# Side-chain substitutions in a minibinder against a DNA-packaging protein

The target is a DNA-packaging protein from Bacillaceae, or possibly one domain of it.

Target sequence: MQVKEIKEYLRIEHDEDDSYLEMLVVRAKMYIRNGVGKLDDDNELFKMAITVLVGHWYDNRELSRIGNNSYSIPHSFEAIIQQLRYCYVGVDAE

The binder is an 84-residue minibinder with this starting sequence: SPALYIFVKPPPGASEEDLLRLARRMRRSIRRLARRGLSAREIARRIERRFNVLAAVNPEEYGRLRLRVKGKGYIPILIMIEPN

Here is the predicted structure of the unmutated complex.
Amino acid sequence: MQVKEIKEYLRIEHDEDDSYLEMLVVRAKMYIRNGVGKLDDDNELFKMAITVLVGHWYDNRELSRIGNNSYSIPHSFEAIIQQLRYCYVGVDAE
Amino acid sequence: SPALYIFVKPPPGASEEDLLRLARRMRRSIRRLARRGLSAREIARRIERRFNVLAAVNPEEYGRLRLRVKGKGYIPILIMIEPN
């Protein structure tokens, strides 16, 4: 999944954060792979999960600065990880 | 759409475990509605009303919704529609 596609989903129309977005995409992929046990970068569910996680981190830089975040990603993303694991690990294991 | 994009504004003092429980409740409701044959959009509307959340059914709606709630304490959740 490329930065161009992420920018399209997040409606980012400038290039000023491309390097930061690349780093966030890598981080999101690692987070999902570690939690689920696999990553299918071409699967729509995995693309949706990457997009949501990147968007959250991208948006919450200012919230982190004010220190208000007992609900920040990645803690809130555990539900997404459990659902992906159920779909792709439970089905495969059965 | 294989999932709903959901934004939740947690109540003050809500724990990580409270968020996980909420996500599980929404997932169960979404699965029931999907088994009834409801479309992703109808499911999203019902989930919004029942759980007091905001939902999007495609990337374009997600992008608009994300901008609308930015900085207002919302947390994103992704919940699969796929019935089991």

The site on the target is mostly helical. It combines nonpolar residues, including L10, L45, M48, A49, V52 and I80, with polar or charged ones such as Y9, R11, H56, D59 and Q83.

All structures and binding effects described here are computed, and none is measured. Each round makes one substitution in the incumbent, the best design so far, and compares the two.

## Round 1

After L to W at position 78, does the binder hold the target more or less avidly?

Less avidly, the prediction suggests. Binder L78, on the third strand, rests against target M48, A49 and I80. The tryptophan variant cannot be placed reliably on the target, so its contacts are unknown, but the double ring may be too large for this nonpolar patch. The starting design remains the incumbent.

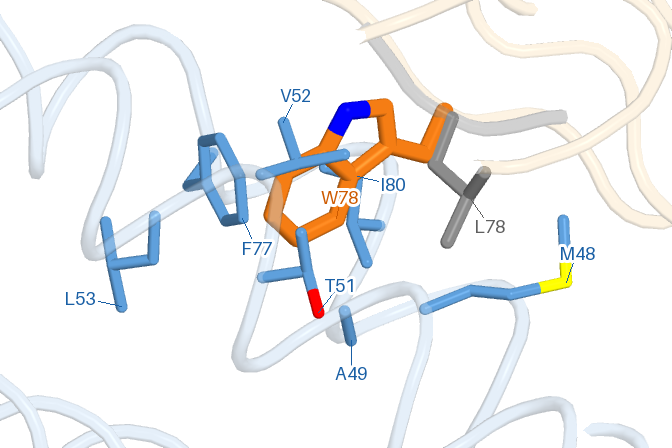
L to W at position 78, laid onto the incumbent's pose, with the old side chain gray, the new one orange and target residues, including M48, A49 and I80, blue. Dashes in these pictures mark polar contacts in a single prediction; the description keeps to bonds found in a majority of the models.

## Round 2

What would you expect from Y to V at position 62 of the binder?

Expect weaker binding, most likely. Binder Y62, in the third helix, lies against target T51 and V52. With valine, no dependable model of the complex emerges. A short, branched side chain probably lacks the ring's reach and suits a helix less well. Y62 stays.

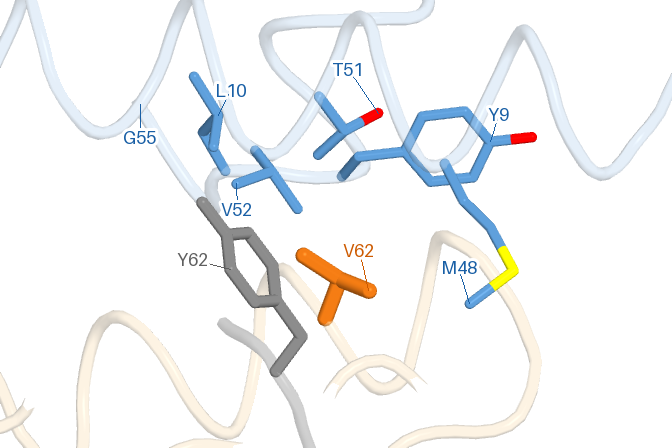
Y to V at position 62, with target L10, T51 and V52.

## Round 3

How does L to G at position 78 alter the way the binder recognises the target?

Predicted recognition worsens, and the binder's placement becomes uncertain. Glycine has no side chain to offer target M48, A49 and I80, and its flexibility may also loosen the strand. The incumbent keeps its leucine.

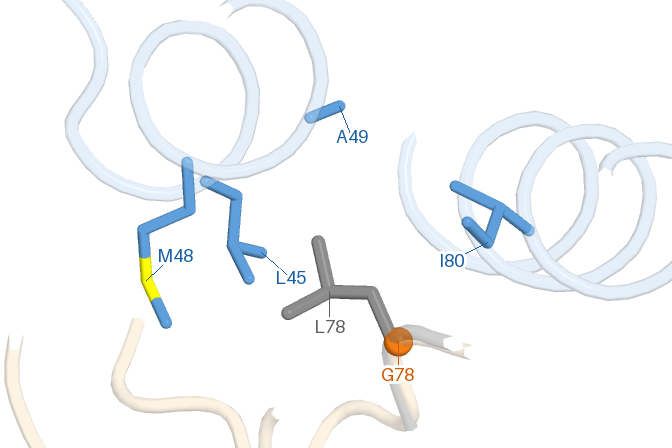
L to G at position 78, laid onto the incumbent's pose beside target M48, A49 and I80.

## Round 4

After R to S at position 66, is the binder's grip tighter or looser?

Looser, according to the prediction. Binder R66, in the third helix, touches target L10 and D59, forming a hydrogen bond to the backbone of the first and a salt bridge with the second. Serine is uncharged and presumably too short to span them, though the variant yields no trustworthy arrangement to inspect. R66 is retained.

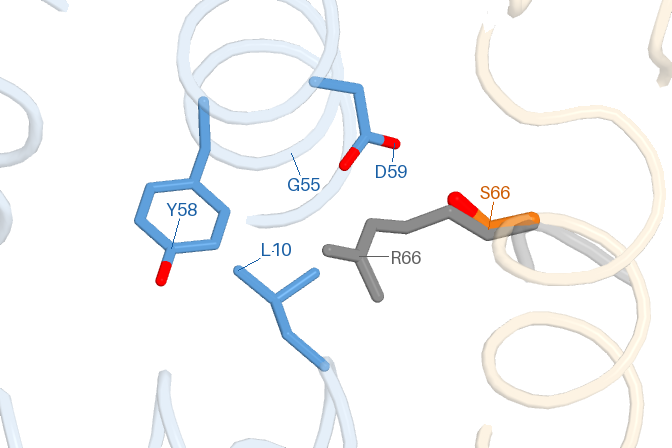
R to S at position 66, overlaid on the incumbent's pose near target L10 and D59.

## Round 5

What should happen to binding with I to K at position 75?

Expect it to weaken. Binder I75, on the third strand, only grazes target S76, and the lysine variant has no reliable placement, so the contacts do not explain the result. Isoleucine may help support the binder's own fold. The substitution is dropped.

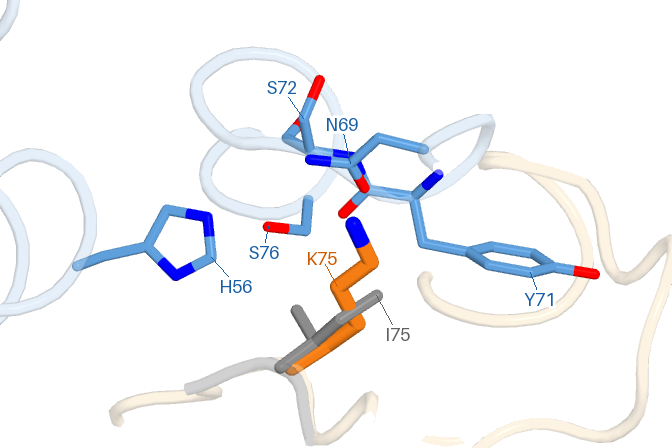
I to K at position 75, laid onto the incumbent's pose with target H56, Y71 and S76.

## Round 6

How does R to E at position 66 affect recognition of the target?

Recognition is predicted to worsen. The binder's arginine pairs with target D59, whereas glutamate would bring a negative charge toward that acid and could not donate a hydrogen bond to the backbone of target L10. Repulsion is only an inference, since the variant's position is unresolved. The incumbent stands.

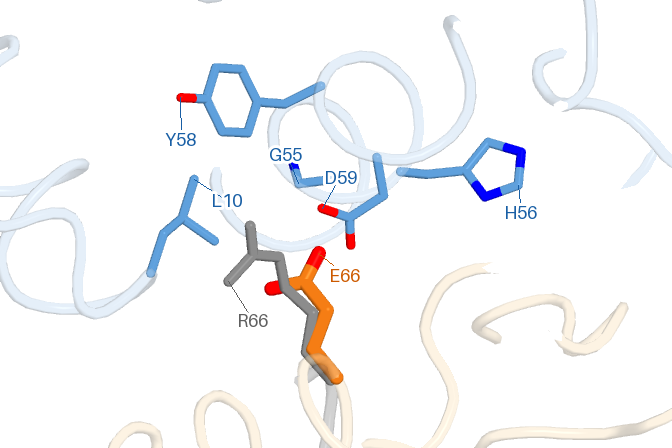
R to E at position 66, overlaid on the incumbent's pose with target L10, H56 and D59.

## Round 7

After K to M at position 70, does the binder bind more or less avidly?

Less avidly, by prediction. Binder K70 reaches from a loop to form its own salt bridge with target D59. Methionine has a similar length but no charge, and it leaves the bound arrangement in doubt. The charge therefore seems to matter, and K70 is kept.

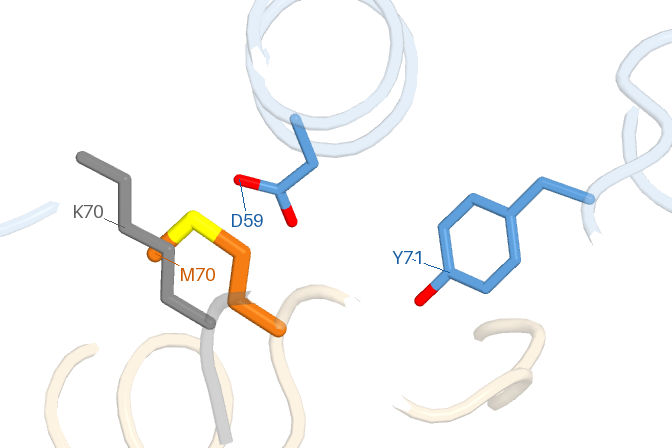
K to M at position 70, with target D59 and Y71.

## Round 8

What would you expect if the binder carried L to F at position 78?

Expect weaker binding, probably. Phenylalanine is nonpolar like leucine, yet the fit against target M48, A49 and I80 gives way to an uncertain complex. Together with tryptophan and glycine, this suggests that the patch selects for size and shape as well as hydrophobicity. L78 stays.

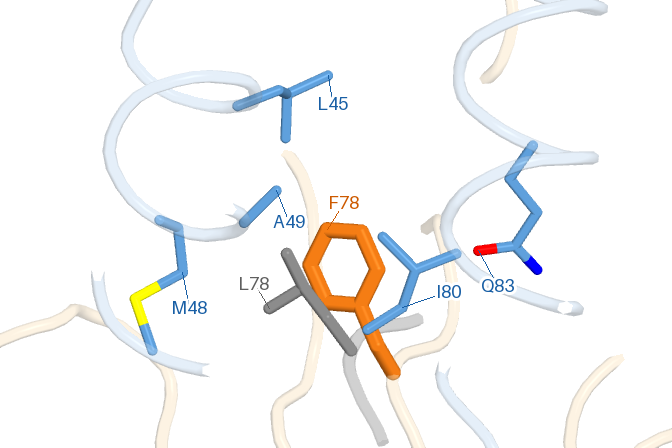
L to F at position 78, among target L45, M48, A49 and I80.

## Round 9

How does N to S at position 84 change the way the binder recognises the target?

Predicted recognition is essentially unchanged. This is the binder's C-terminal residue, and neither asparagine nor serine keeps a lasting contact with the target in this comparison. Exchanging small polar groups at a chain end plausibly costs little. The incumbent keeps N84.

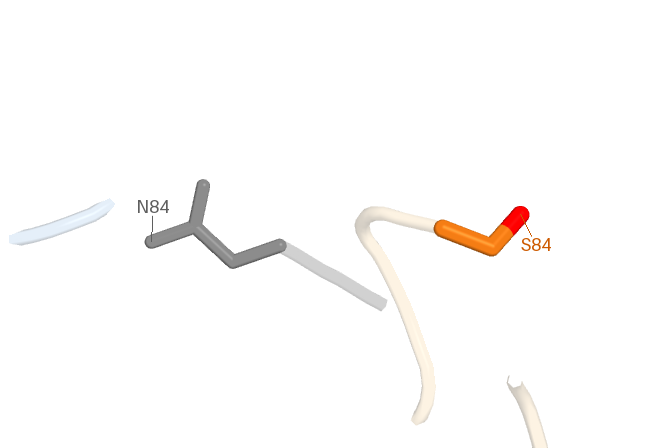
N to S at position 84, with the old binder laid onto the new pose and no target residue near enough to draw.

## Round 10

After R to Y at position 66, is the target held more or less firmly?

Less firmly, the computation suggests, and no clear binding arrangement appears. Tyrosine is large and can donate a hydrogen bond, but its rigid, neutral ring cannot reproduce arginine's salt bridge with target D59. Bulk alone appears insufficient, so R66 remains.

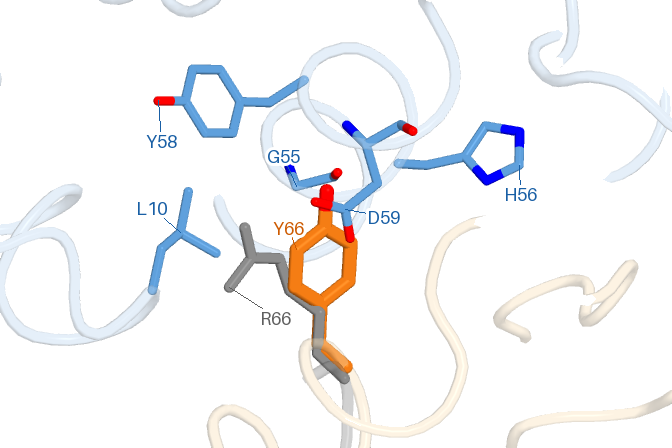
R to Y at position 66, laid onto the incumbent's pose near target L10, Y58 and D59.

## Round 11

What would you anticipate from L to F at position 20?

Weaker binding is expected. Binder L20, in the first helix, has no consistent contact with the target, and the variant cannot be positioned with confidence. Interface contacts offer no explanation, although a larger ring might disturb the binder's internal packing. Leucine is retained.

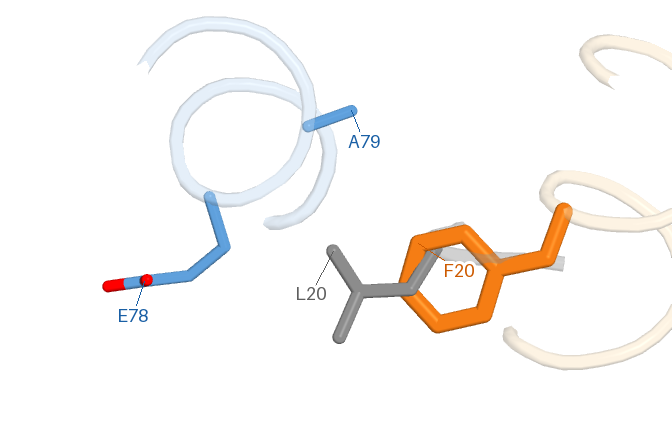
L to F at position 20, with target E78 and A79.

## Round 12

What does R to N at position 66 do to recognition?

Modelled recognition worsens, with no dependable picture of the new contacts. Asparagine can form hydrogen bonds but is shorter than arginine and neutral. Like serine, glutamate and tyrosine, it lacks the combination of reach and positive charge that seems to link target L10 and D59. The starting design is still the incumbent.

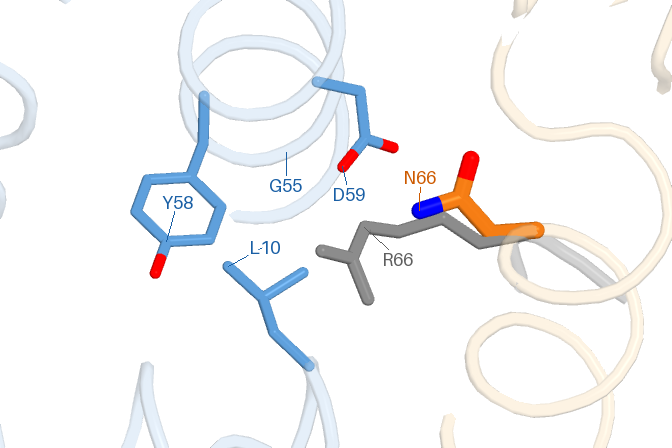
R to N at position 66, overlaid on the incumbent's pose beside target L10 and D59.

## Round 13

After Y to I at position 5, does the binder engage the target more or less avidly?

Far more avidly, the prediction indicates. On the binder's first strand, tyrosine and isoleucine both meet target M48 and V52. Elsewhere, binder P59 gains contact with target M48, while binder E16 loses its hydrogen bond to target H75.

Since position 5 keeps the same partners, the gain probably reflects fit. Isoleucine is compact, wholly nonpolar and well suited to strands, so it may let the surfaces settle together more snugly. This variant becomes the incumbent.

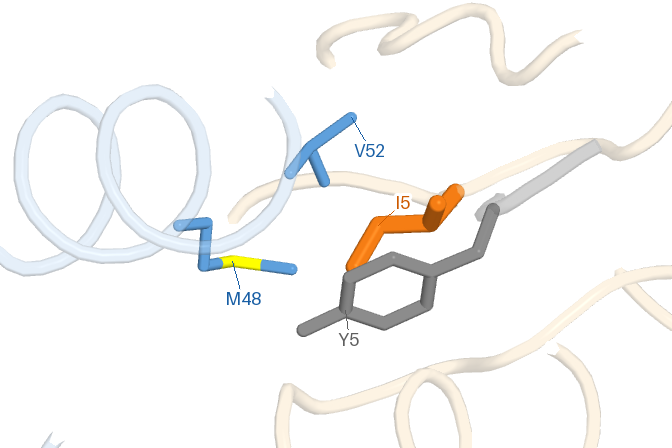
Y to I at position 5, with target M48 and V52.

## Round 14

What would you expect if R to P at position 64 were applied to the new incumbent?

Expect weaker binding, in all likelihood. Binder R64 lies against target R11 despite their like charges. Proline keeps that contact without the repulsion, and hydrogen bonds appear between binder E16 and target H75 and between the backbones of binder G63 and target Y9.

These apparent gains do not explain the decline. Proline may distort the third helix, which also carries binder Y62 and R66. R64 stays.

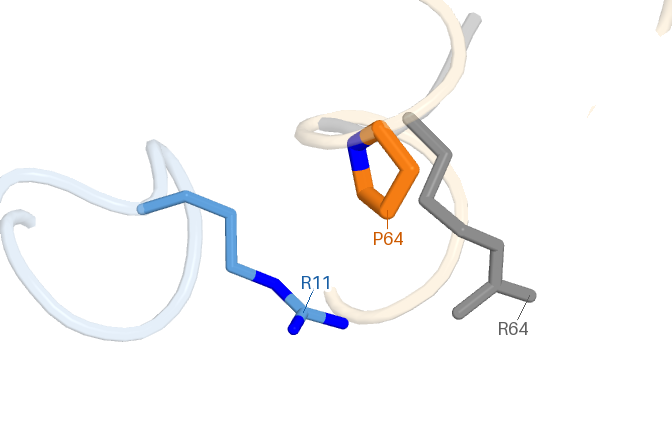
R to P at position 64, beside target R11.

## Round 15

How does P to L at position 59 alter recognition of the target?

Predicted recognition improves. Binder P59, in the third helix, touches target Y9 and M48; leucine keeps both and also reaches target T51. The variant also recovers a backbone hydrogen bond between binder M80 and target Q83, seen in the starting design.

Leucine probably covers more of the surface and may ease the helix geometry. This design, carrying I5 and L59, becomes the incumbent.

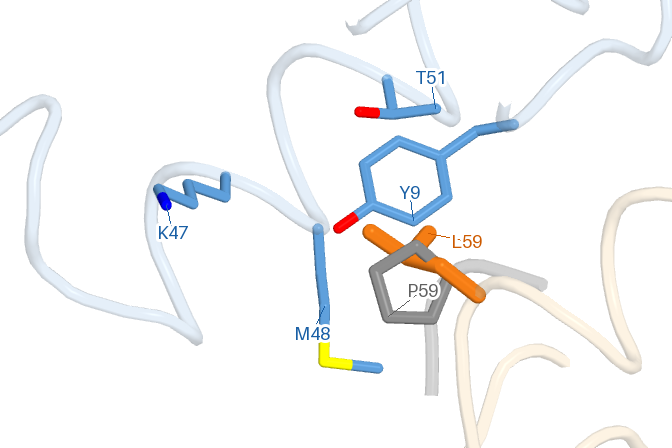
P to L at position 59, with target Y9, M48 and T51.

## Round 16

After P to L at position 76, does the binder bind more or less tightly?

Less tightly, in the model. Binder P76, on the third strand, sits against target V52 and H56. Leucine keeps only V52, and the backbone hydrogen bond between binder M80 and target Q83 disappears. Proline's ring may hold this strand in a shape that suits the site. The incumbent keeps P76.

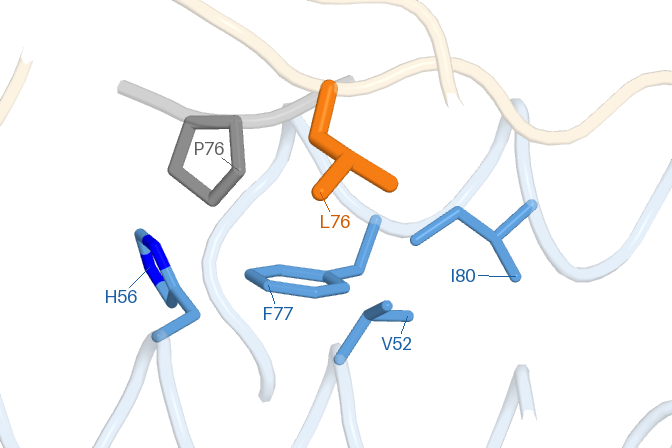
P to L at position 76, with target V52, H56, F77 and I80.

## Round 17

What would you expect from A to K at position 14?

Expect roughly unchanged binding. Binder A14, in a loop, just brushes target Y71, and lysine makes no persistent contact. The added charge probably points into solvent. The substitution is not carried forward.

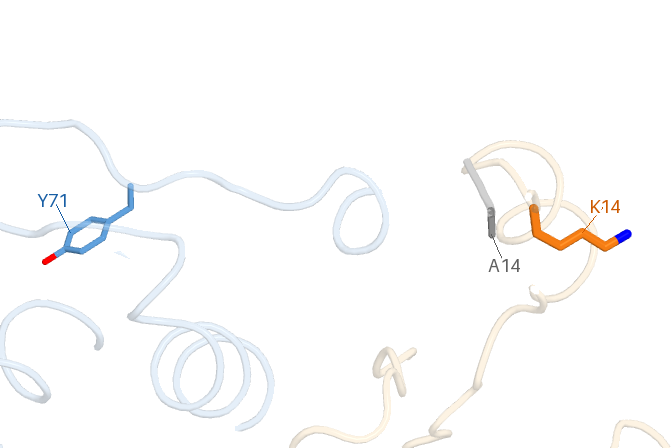
A to K at position 14, near target Y71.

## The resulting design and what the target favors

The best design combines Y to I at position 5 with P to L at position 59. It is predicted to bind far better than the start, and its interface is modelled with confidence.

Final sequence: SPALIIFVKPPPGASEEDLLRLARRMRRSIRRLARRGLSAREIARRIERRFNVLAAVNLEEYGRLRLRVKGKGYIPILIMIEPN

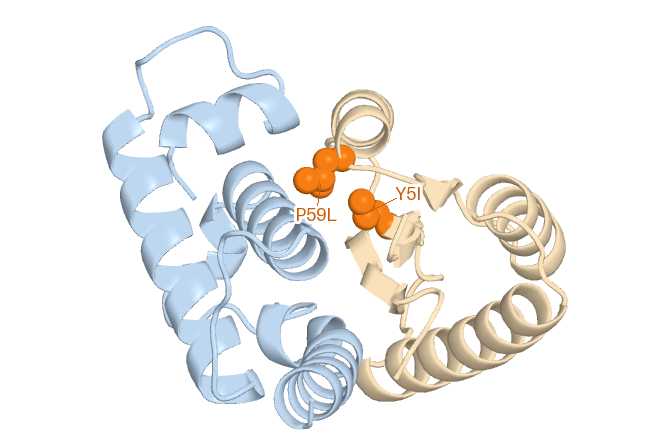
The whole final complex, with the target pale blue, the binder pale orange and the side chains that differ from the start as orange spheres.

The predictions favor medium-sized aliphatic side chains around target M48. Binder I5, L59 and L78 all touch it, with I5 extending to target V52, L59 to target Y9 and T51, and L78 to target A49 and I80. Binder P2, A3 and M80 extend this packing, though no round varies them. Binder Y62, which meets target L10 and V52 in the final design, is preferred over valine, and binder P76, against target V52 and H56, is preferred over leucine.

Beside target D59, the predictions favor long, positively charged side chains: lysine at binder position 70 and arginine at 66, where it also bonds to the backbone of target L10.

In the binder, they argue against tyrosine at position 5, aromatic rings or glycine at 78, loss of positive charge at 66 or 70, and proline at the helical positions 59 and 64. They also favor keeping L20 over phenylalanine and I75 over lysine, so a residue with little target contact is not necessarily free to change.